The target is a bacterial Activator of Hsp90 ATPase homologue 1/2-like C-terminal domain-containing protein.

Target sequence: MTANVMVVVERQFDFPRQEVFRAWTDPQQLKRWRGSPGWHVEDETVGGDLKLGGRHTHVKIRDNDPTTRVVTDGVYSEYFEPDVFVSRERITGDPGIDPNVPLELRVEFTKYGREGKGTLVRIIQGPYDPDVAGWHGEGWEKELTRLQNFLAGTGEYANGGRA

Starting nanobody, numbered sequentially along the chain: QVQLVETGGGLVQAGGSLRLSCVASGGTSNIYSIGWFRQAPGKERDFVAGIQWDTNVTYYQDSVKGRFTISRDNAKNTVYLQMNSLKPEDTAVYYCKALVYDENNPNVLIAVWGRGTLVTVSS

Predicted structure:
């Protein structure tokens, strides 16, 4: 294969970059929002060393079937808080992902909106087979909606839900 | 399909300067970003410097900040790495990497690497 396909997903947030960056990289925040509806992050599995070369991990579990587990292990290959991080990741337990093919997750946090008070998040992740890139993009859209609700304290996070 | 060629490597004494060039060809109107990476013998490939195409924001690894400058020439589809005050620990093969929008699917990027250029800094 002569080229790798990287999925690109964008979302605008009415929150400062530092806040959005830490919602992603701080394990105690990440565990509250990561995962599509029907999934959650297992508390005792989260960890992360927030720096270049830092290792991080989390485990997603299906809400109604705790034996269905997706493990992410990553190492930050770039880490420029609050602008961008890049993580080299191994994902195990997802039938759509070969754990022997390392994934790269790049997340960019750009000032957005009046006076730069908001954040444009751009996710770039792969390599993926072109035939399944749309599926992975749709998955990110669902997770970004969850992130929005977590930051805003709305939906399932109203009154401190998913604490 | 985009191709990248690095030039400008060579042997230089500590304290010297080199300018590396990364020339992009083949569908270059869709470039999203270009960055420089380096790989020393026995080590993993490490980020050096990068430039975001839409904002012109630049990033530098701490060990090169103040000594290296990334810049671009859009007319020539070329990105430069000006390396000043070179140290023996800067010895490595330097690679450029581009992220490029796919012409057939604008929701994906393609990662492309150059073949590298060797920089040797002697003491």
């Amino acid at each position: 294969m002569t080229a790798n396909v990287m999925v690109v997903v964008e979302r605008q947030f009415d929150f400062p970059r530092q806040e959005v960056f830490r919602a992603w990289t701080d394990p105690q925040q990440l565990k509250r929002w990561r995962g599509s509806p029907g999934w959650h992050v297992e508390d005792e599995t989260v960890g992360g060393d927030l720096k270049l070369g830092g290792r991080h991990t989390h485990v997603k579990i299906r809400d109604n079937d705790p034996t269905t587990r997706v493990v992410t292990d990553g190492v930050y290959s770039e880490y420029f808080e609050p602008d961008v991080f890049v993580s080299r990741e191994r994902i195990t337990g997802d039938p759509g992902i070969d754990p022997n093919v390392p994934l790269e997750l790049r997340v960019e946090f750009t000032k957005y909106g009046r006076e730069g008070k908001g954040t444009l998040v751009r996710i770039i992740q792969g390599p993926y087979d072109p035939d399944v890139a749309g599926w992975h993009g749709e998955g990110w859209e669902k997770e970004l909606t969850r992130l929005q609700n977590f930051l805003a304290g709305t939906g399932e996070y109203a009154n401190g839900g998913r604490a | 399909q985009v191709q990248l060629v690095e030039t400008g490597g060579g042997l230089v004494q500590a304290g010297g300067s080199l300018r590396l060039s990364c020339v992009a060809s083949g569908g270059t109107s869709n470039i999203y970003s270009i960055g420089w990476f380096r790989q020393a013998p026995g080590k993993e490939r490490d980020f050096v410097a990068g430039i975001q195409w839409d904002t012109n924001v630049t990033y530098y690894q701490d060990s090169v900040k103040g000594r290296f400058t990334i810049s671009r020439d859009n007319a020539k589809n070329t990105v430069y790495l000006q390396m000043n005050s070179l140290k023996p620990e800067d010895t490595a093969v330097y690679y450029c990497k581009a992220l490029v929008y796919d012409e057939n699917n604008p929701n994906v990027l393609i990662a492309v690497w150059g073949r590298g250029t060797l920089v040797t800094v002697s003491s």

Every structure and effect described here is a computed prediction, and none has been confirmed by experiment.

We begin in the nanobody's CDR3 with I110->T, at an isoleucine that only grazes the target's N4. This design is predicted to bind more weakly than the parent sequence, our best so far. It has no reliable modelled pose, and such a faint original contact does little to explain the loss.

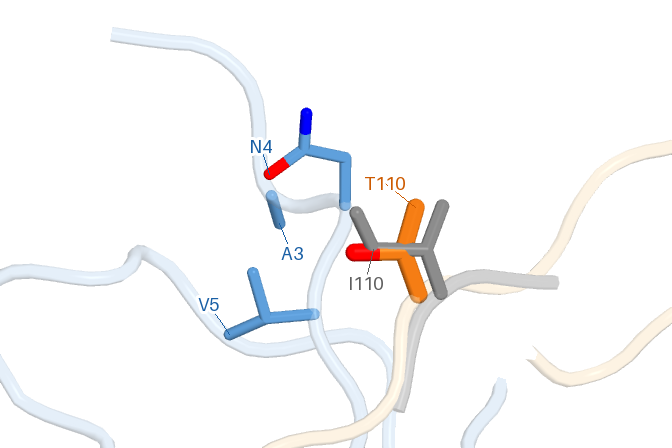
I110->T near the target's A3, N4 and V5, with the old side chain in gray, the new one in orange and target residues in blue. Throughout, dashed lines are the polar contacts of just the one model drawn; the text counts only contacts that most of the models share.

In CDR2, D54->N changes an aspartate that forms a salt bridge with the target's R122. Predicted binding is weaker, and the complex cannot be placed with confidence. Asparagine keeps the shape but drops the charge, so this parent may depend on the attraction to the arginine.

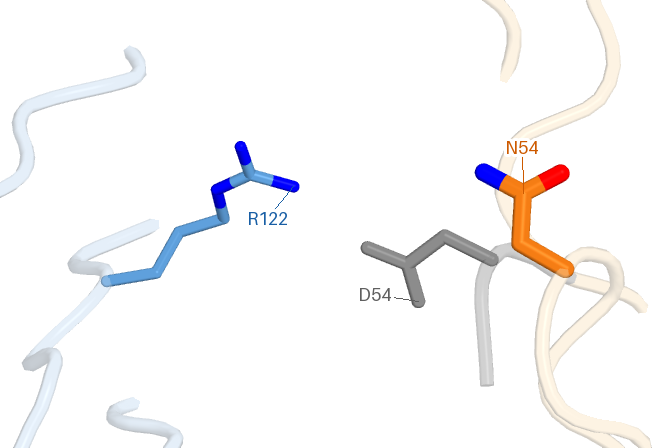
D54->N beside the target's R122.

V108->G removes a CDR3 side chain that rests against the target's V5. The design is expected to bind more weakly, and its pose is uncertain. Glycine offers no side chain to pack, and it may also loosen a stretch whose neighbors, the nanobody's N107 and L109, make backbone hydrogen bonds to the target's V8 and M6.

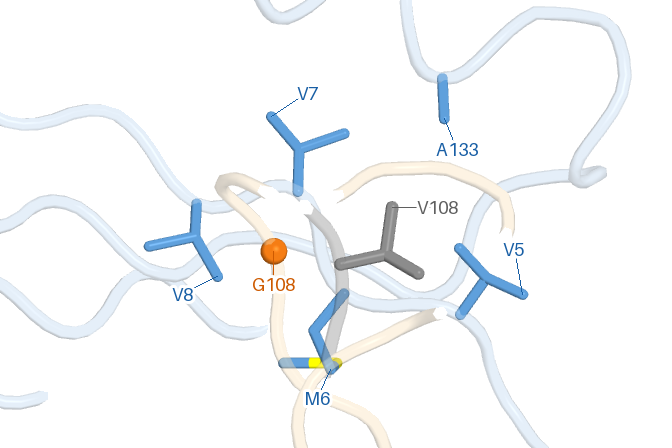
V108->G laid onto the parent's pose, with the target's V5, M6, V7, V8 and A133.

Now we turn to CDR1 and Y32->A. This tyrosine hydrogen-bonds to the target's E108 and R122, and packs against both as well as I124. With alanine, the prediction is weaker binding and no dependable pose. A methyl group presumably can replace neither the ring's broad surface nor its hydroxyl.

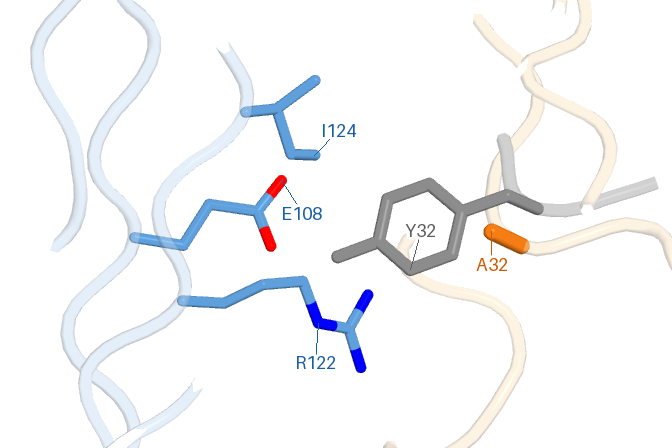
Y32->A with the target's E108, R122 and I124.

Y32->V puts a small branched side chain in place of that same ring and its contacts with the target's E108, R122 and I124. This too is predicted to bind more weakly, with its placement unresolved. Valine is hydrophobic, but it is short and its side chain cannot hydrogen-bond.

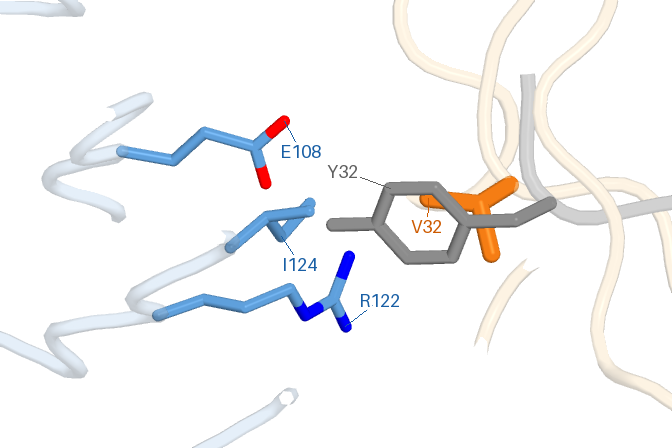
Y32->V facing the target's E108, R122 and I124.

The mutation Y59->M alters a CDR2 tyrosine that lies against the target's F80, D83 and V84. Modelled binding weakens, and no convincing pose emerges. A flexible methionine may be a poor substitute for a flat, rigid ring beside the target's phenylalanine.

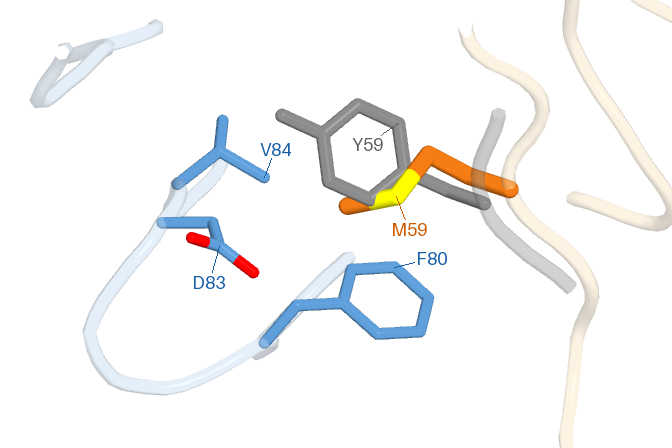
Y59->M with the target's F80, D83 and V84.

Back in CDR3, Y101->D replaces a tyrosine that has no consistent contact with the target. The design is predicted to bind more weakly, and its pose is again in doubt. No lost contact accounts for this, though the ring might help shape the loop, or a charge might be unwelcome here.

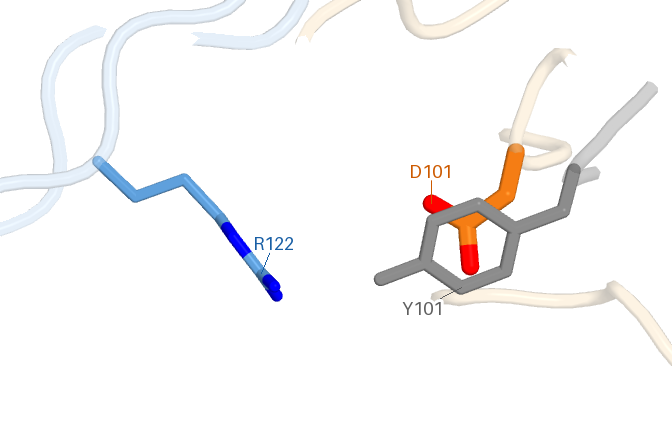
Y101->D laid onto the parent's pose near the target's R122.

Q52->T shortens a CDR2 glutamine that hydrogen-bonds to the target's E108. Weaker binding is the prediction, without a trustworthy structure to inspect. Threonine can also donate a hydrogen bond, but it may not reach the glutamate.

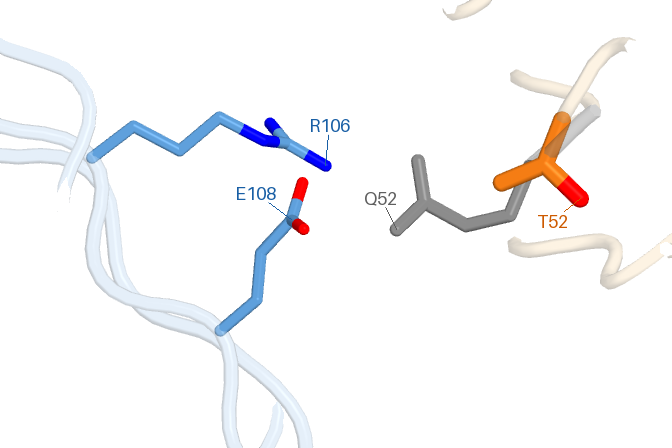
Q52->T laid onto the parent's pose, with the target's R106 and E108.

With Y32->K, a positive charge replaces the nanobody tyrosine that contacts the target's E108, R122 and I124. This design is expected to bind more weakly and has no well-defined pose. Lysine could in principle pair with E108, but it would also sit near the positive R122, and it lacks the ring.

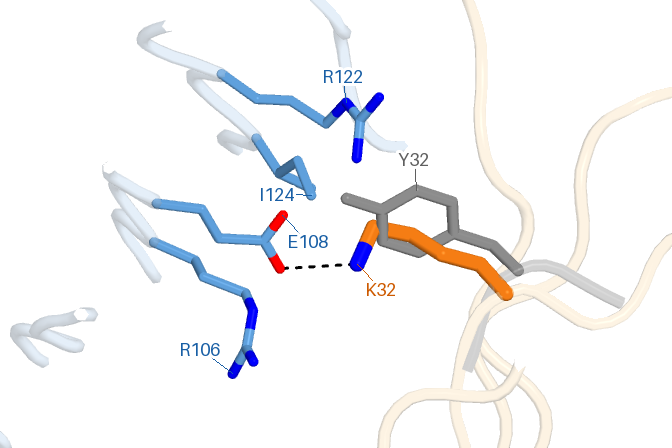
Y32->K among the target's R106, E108, R122 and I124.

Y32->I sets a bulkier aliphatic side chain at the same site, where the tyrosine meets the target's E108, R122 and I124. Predicted binding falls, and the pose stays uncertain. Taken with alanine, valine and lysine, this suggests that the site favors tyrosine's combination of a flat ring and a polar tip. The parent sequence is still the starting nanobody.

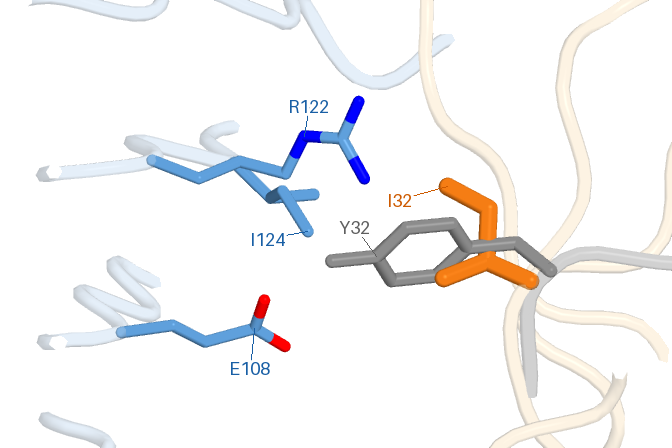
Y32->I laid onto the parent's pose, with the target's E108, R122 and I124.

Y101->W enlarges the CDR3 ring that makes no lasting contact with the target. The design is predicted to bind more tightly, and it becomes the parent sequence. The tryptophan packs against the target's V8, so its larger ring probably reaches hydrophobic surface that tyrosine misses and aspartate would suit poorly. Elsewhere, the nanobody's Q61 comes to rest on the target's L52, while its D54 loses the salt bridge to R122. That bridge is evidently dispensable in this setting.

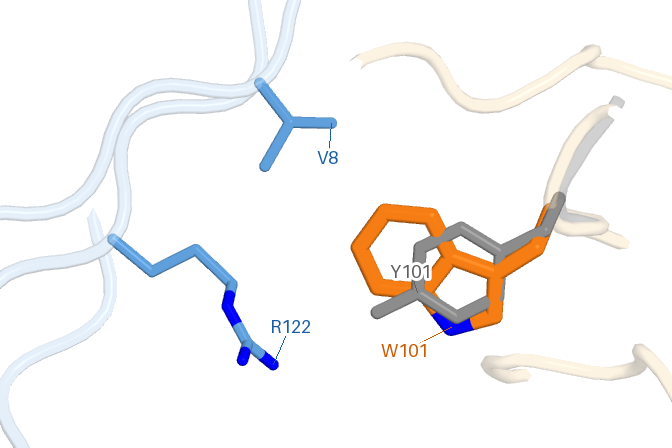
Y101->W with the target's V8 and R122.

Next is L109->M, also in CDR3. The leucine packs against the target's V8 and I124, and its backbone hydrogen-bonds to the backbone of the target's M6. Here the design is predicted to bind much more tightly, and we carry the mutation forward. Methionine keeps the same partners and the same backbone bond, so the contacts alone do not explain the gain. Its longer, unbranched chain may simply fit better against V8 and I124.

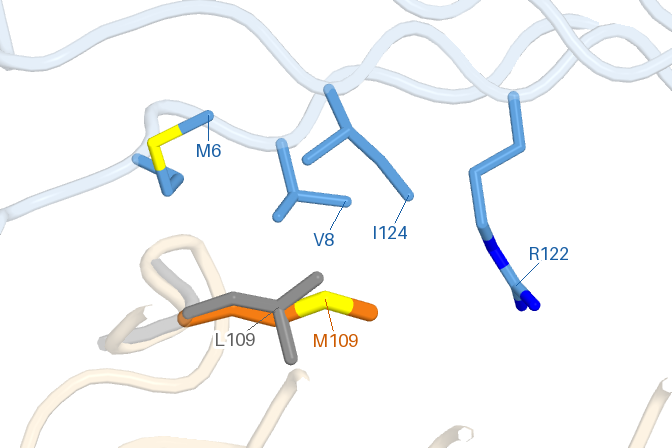
L109->M with the target's M6, V8, R122 and I124.

In CDR1, S33->Y swaps a serine with no persistent target contact for an aromatic residue. Tighter binding is predicted, so Y33 joins W101 and M109 in the parent sequence. The new ring lies against the target's R106. Arginine's flat, charged end often packs well on aromatic rings, and serine is probably too small to offer such a surface.

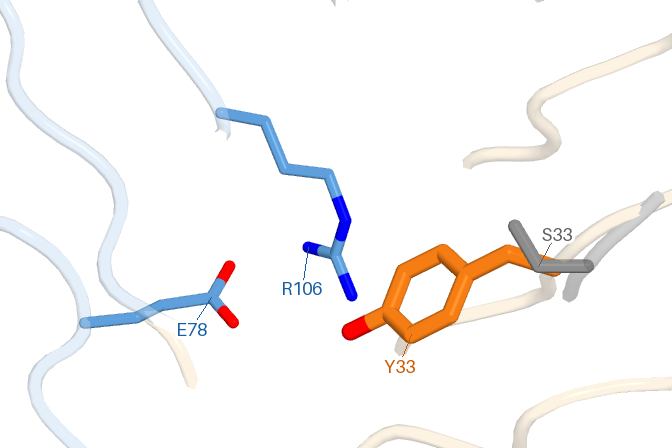
S33->Y beside the target's E78 and R106.

Y33->D then exchanges that ring, packed against the target's R106, for a negative charge. The design is predicted to bind much more weakly. Aspartate does form a salt bridge with R106, but it also lies close to the target's negative E108. Repulsion and the loss of ring packing likely outweigh the new bridge, so it pays to look at all the neighbors of a charged site.

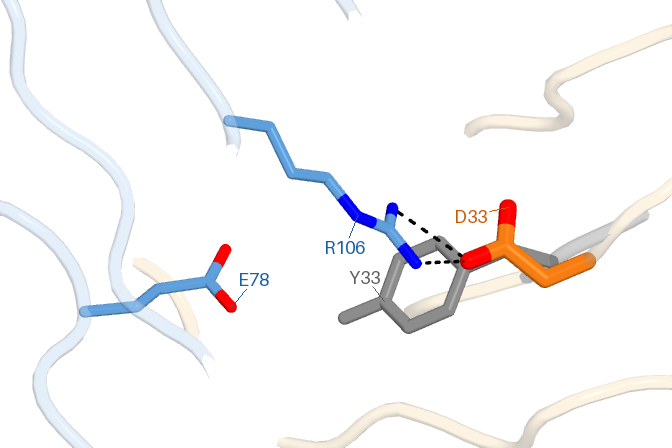
Y33->D with the target's E78 and R106.

I110->E changes a CDR3 isoleucine that, in the current parent, packs against the target's V5. Expected binding drops sharply. The glutamate merely brushes the target's N4, and the V5 contact is gone. A charged group is probably a poor partner for valine, and with the earlier threonine result, this suggests a preference for a nonpolar side chain here.

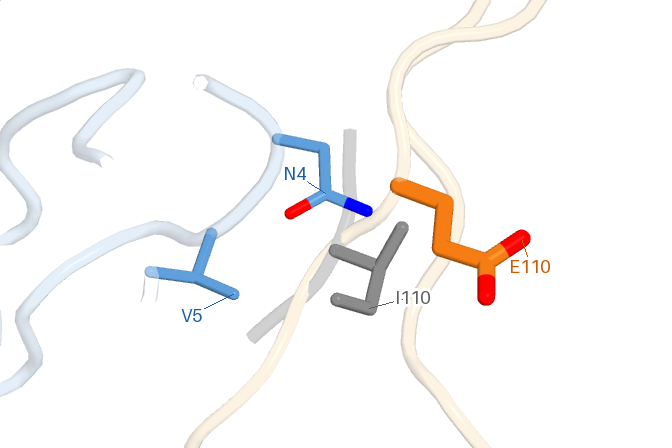
I110->E near the target's N4 and V5.

Two residues away, V108->Q replaces the other nanobody side chain resting on the target's V5. This design is predicted to bind far more weakly. The pose shifts, the glutamine makes only glancing contact with the target's R62, and the nanobody's L99 comes off the target's I124. Since glycine also fares poorly, a compact hydrophobic residue here may help hold CDR3 in register.

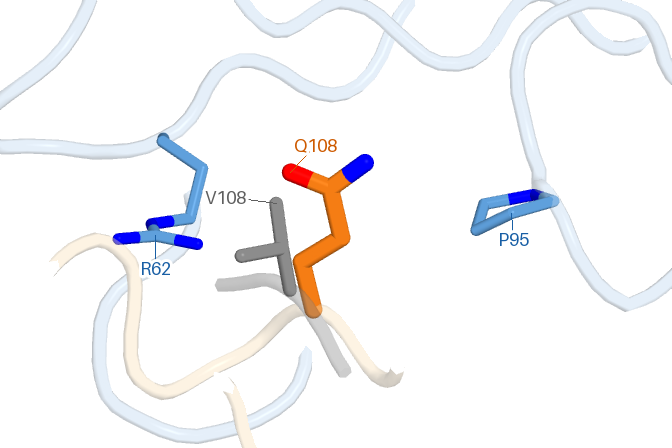
V108->Q with the parent laid onto the new pose, showing the target's R62 and P95.

Y59->N puts a small amide in place of the CDR2 ring that spans the target's F80, D83 and V84. The prediction is much weaker binding. Asparagine still touches F80 but no longer packs against D83 or V84. As with methionine, the likely shortfall is the broad aromatic surface needed to cover this patch.

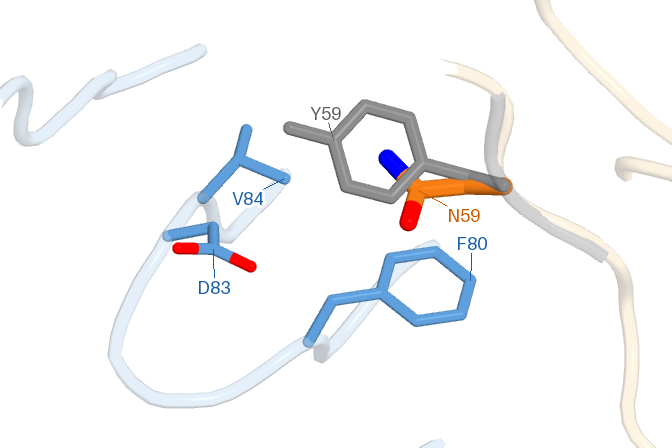
Y59->N with the target's F80, D83 and V84.

Y33->K places a positive charge where the CDR1 tyrosine lies against the target's R106. This design is expected to bind much more weakly. Lysine still packs on R106, but it brings like charges together, and a new hydrogen bond from the backbone region around the nanobody's R45 and the target's R88 does not make up the difference. Both charges lose to tyrosine here, plausibly because a neutral ring can pack among mixed charges without repelling any of them.

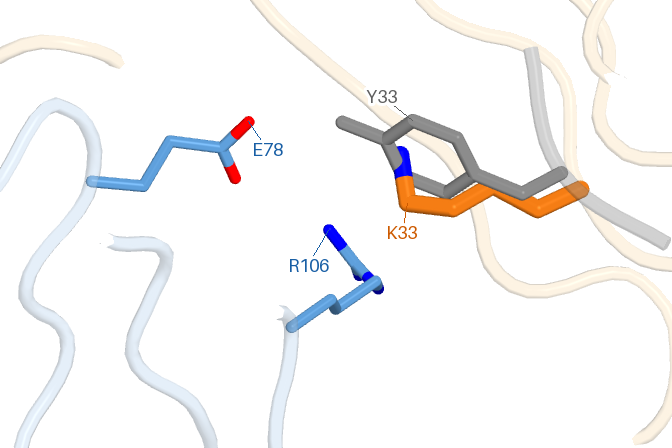
Y33->K with the target's E78 and R106.

The best design overall carries S33->Y, Y101->W and L109->M. It is predicted to bind much more tightly than the starting nanobody, and its interface is modelled with confidence.

Its sequence is: QVQLVETGGGLVQAGGSLRLSCVASGGTSNIYYIGWFRQAPGKERDFVAGIQWDTNVTYYQDSVKGRFTISRDNAKNTVYLQMNSLKPEDTAVYYCKALVWDENNPNVMIAVWGRGTLVTVSS

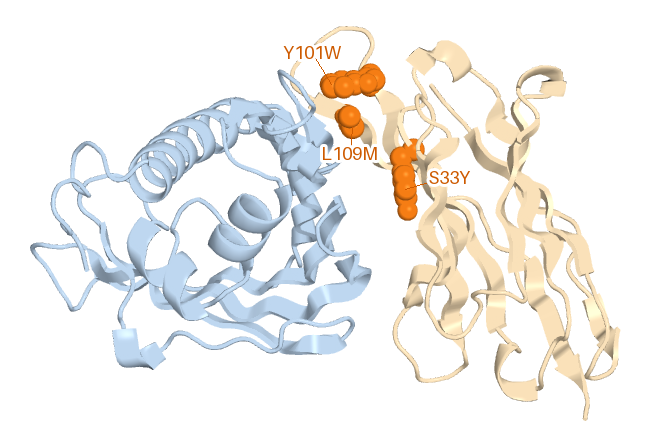
The whole final complex, with the target in pale blue, the nanobody in pale orange and the side chains that differ from the start as orange spheres.

So what does this target want from a binder? The predictions favor a CDR3 that runs along the target's N-terminal strand, with the nanobody's N107 and M109 bonded backbone to backbone with V8 and M6. Hydrophobic side chains accompany that pairing: V108 and I110 on the target's V5, A111 on M6, L99 on I124, M109 on V8 and I124, and W101 on V8 and R122. Methionine is favored over leucine at 109, and tryptophan over tyrosine at 101.

Across the rest of the sheet, the predictions favor aromatic rings. The nanobody's Y32 packs and hydrogen-bonds at the target's E108 and R122, Y33 lies on R106, and Y59 covers F80, D83 and V84. Framework F47 against the target's E78 and F80, and a salt bridge from K97 to the target's E104, complete the interface, though neither position is varied here. Q52 and D54 are preferred to their tested replacements in the starting nanobody, but neither holds a steady contact in the best design.

The changes to avoid, by these predictions, are non-aromatic replacements for the binder's tyrosines at 32 and 59, either charge at 33, aspartate at 101, glycine at 108, and polar side chains at 108 or 110. Even where the target's surface is charged, the modelled gains come from neutral side chains that pack against it.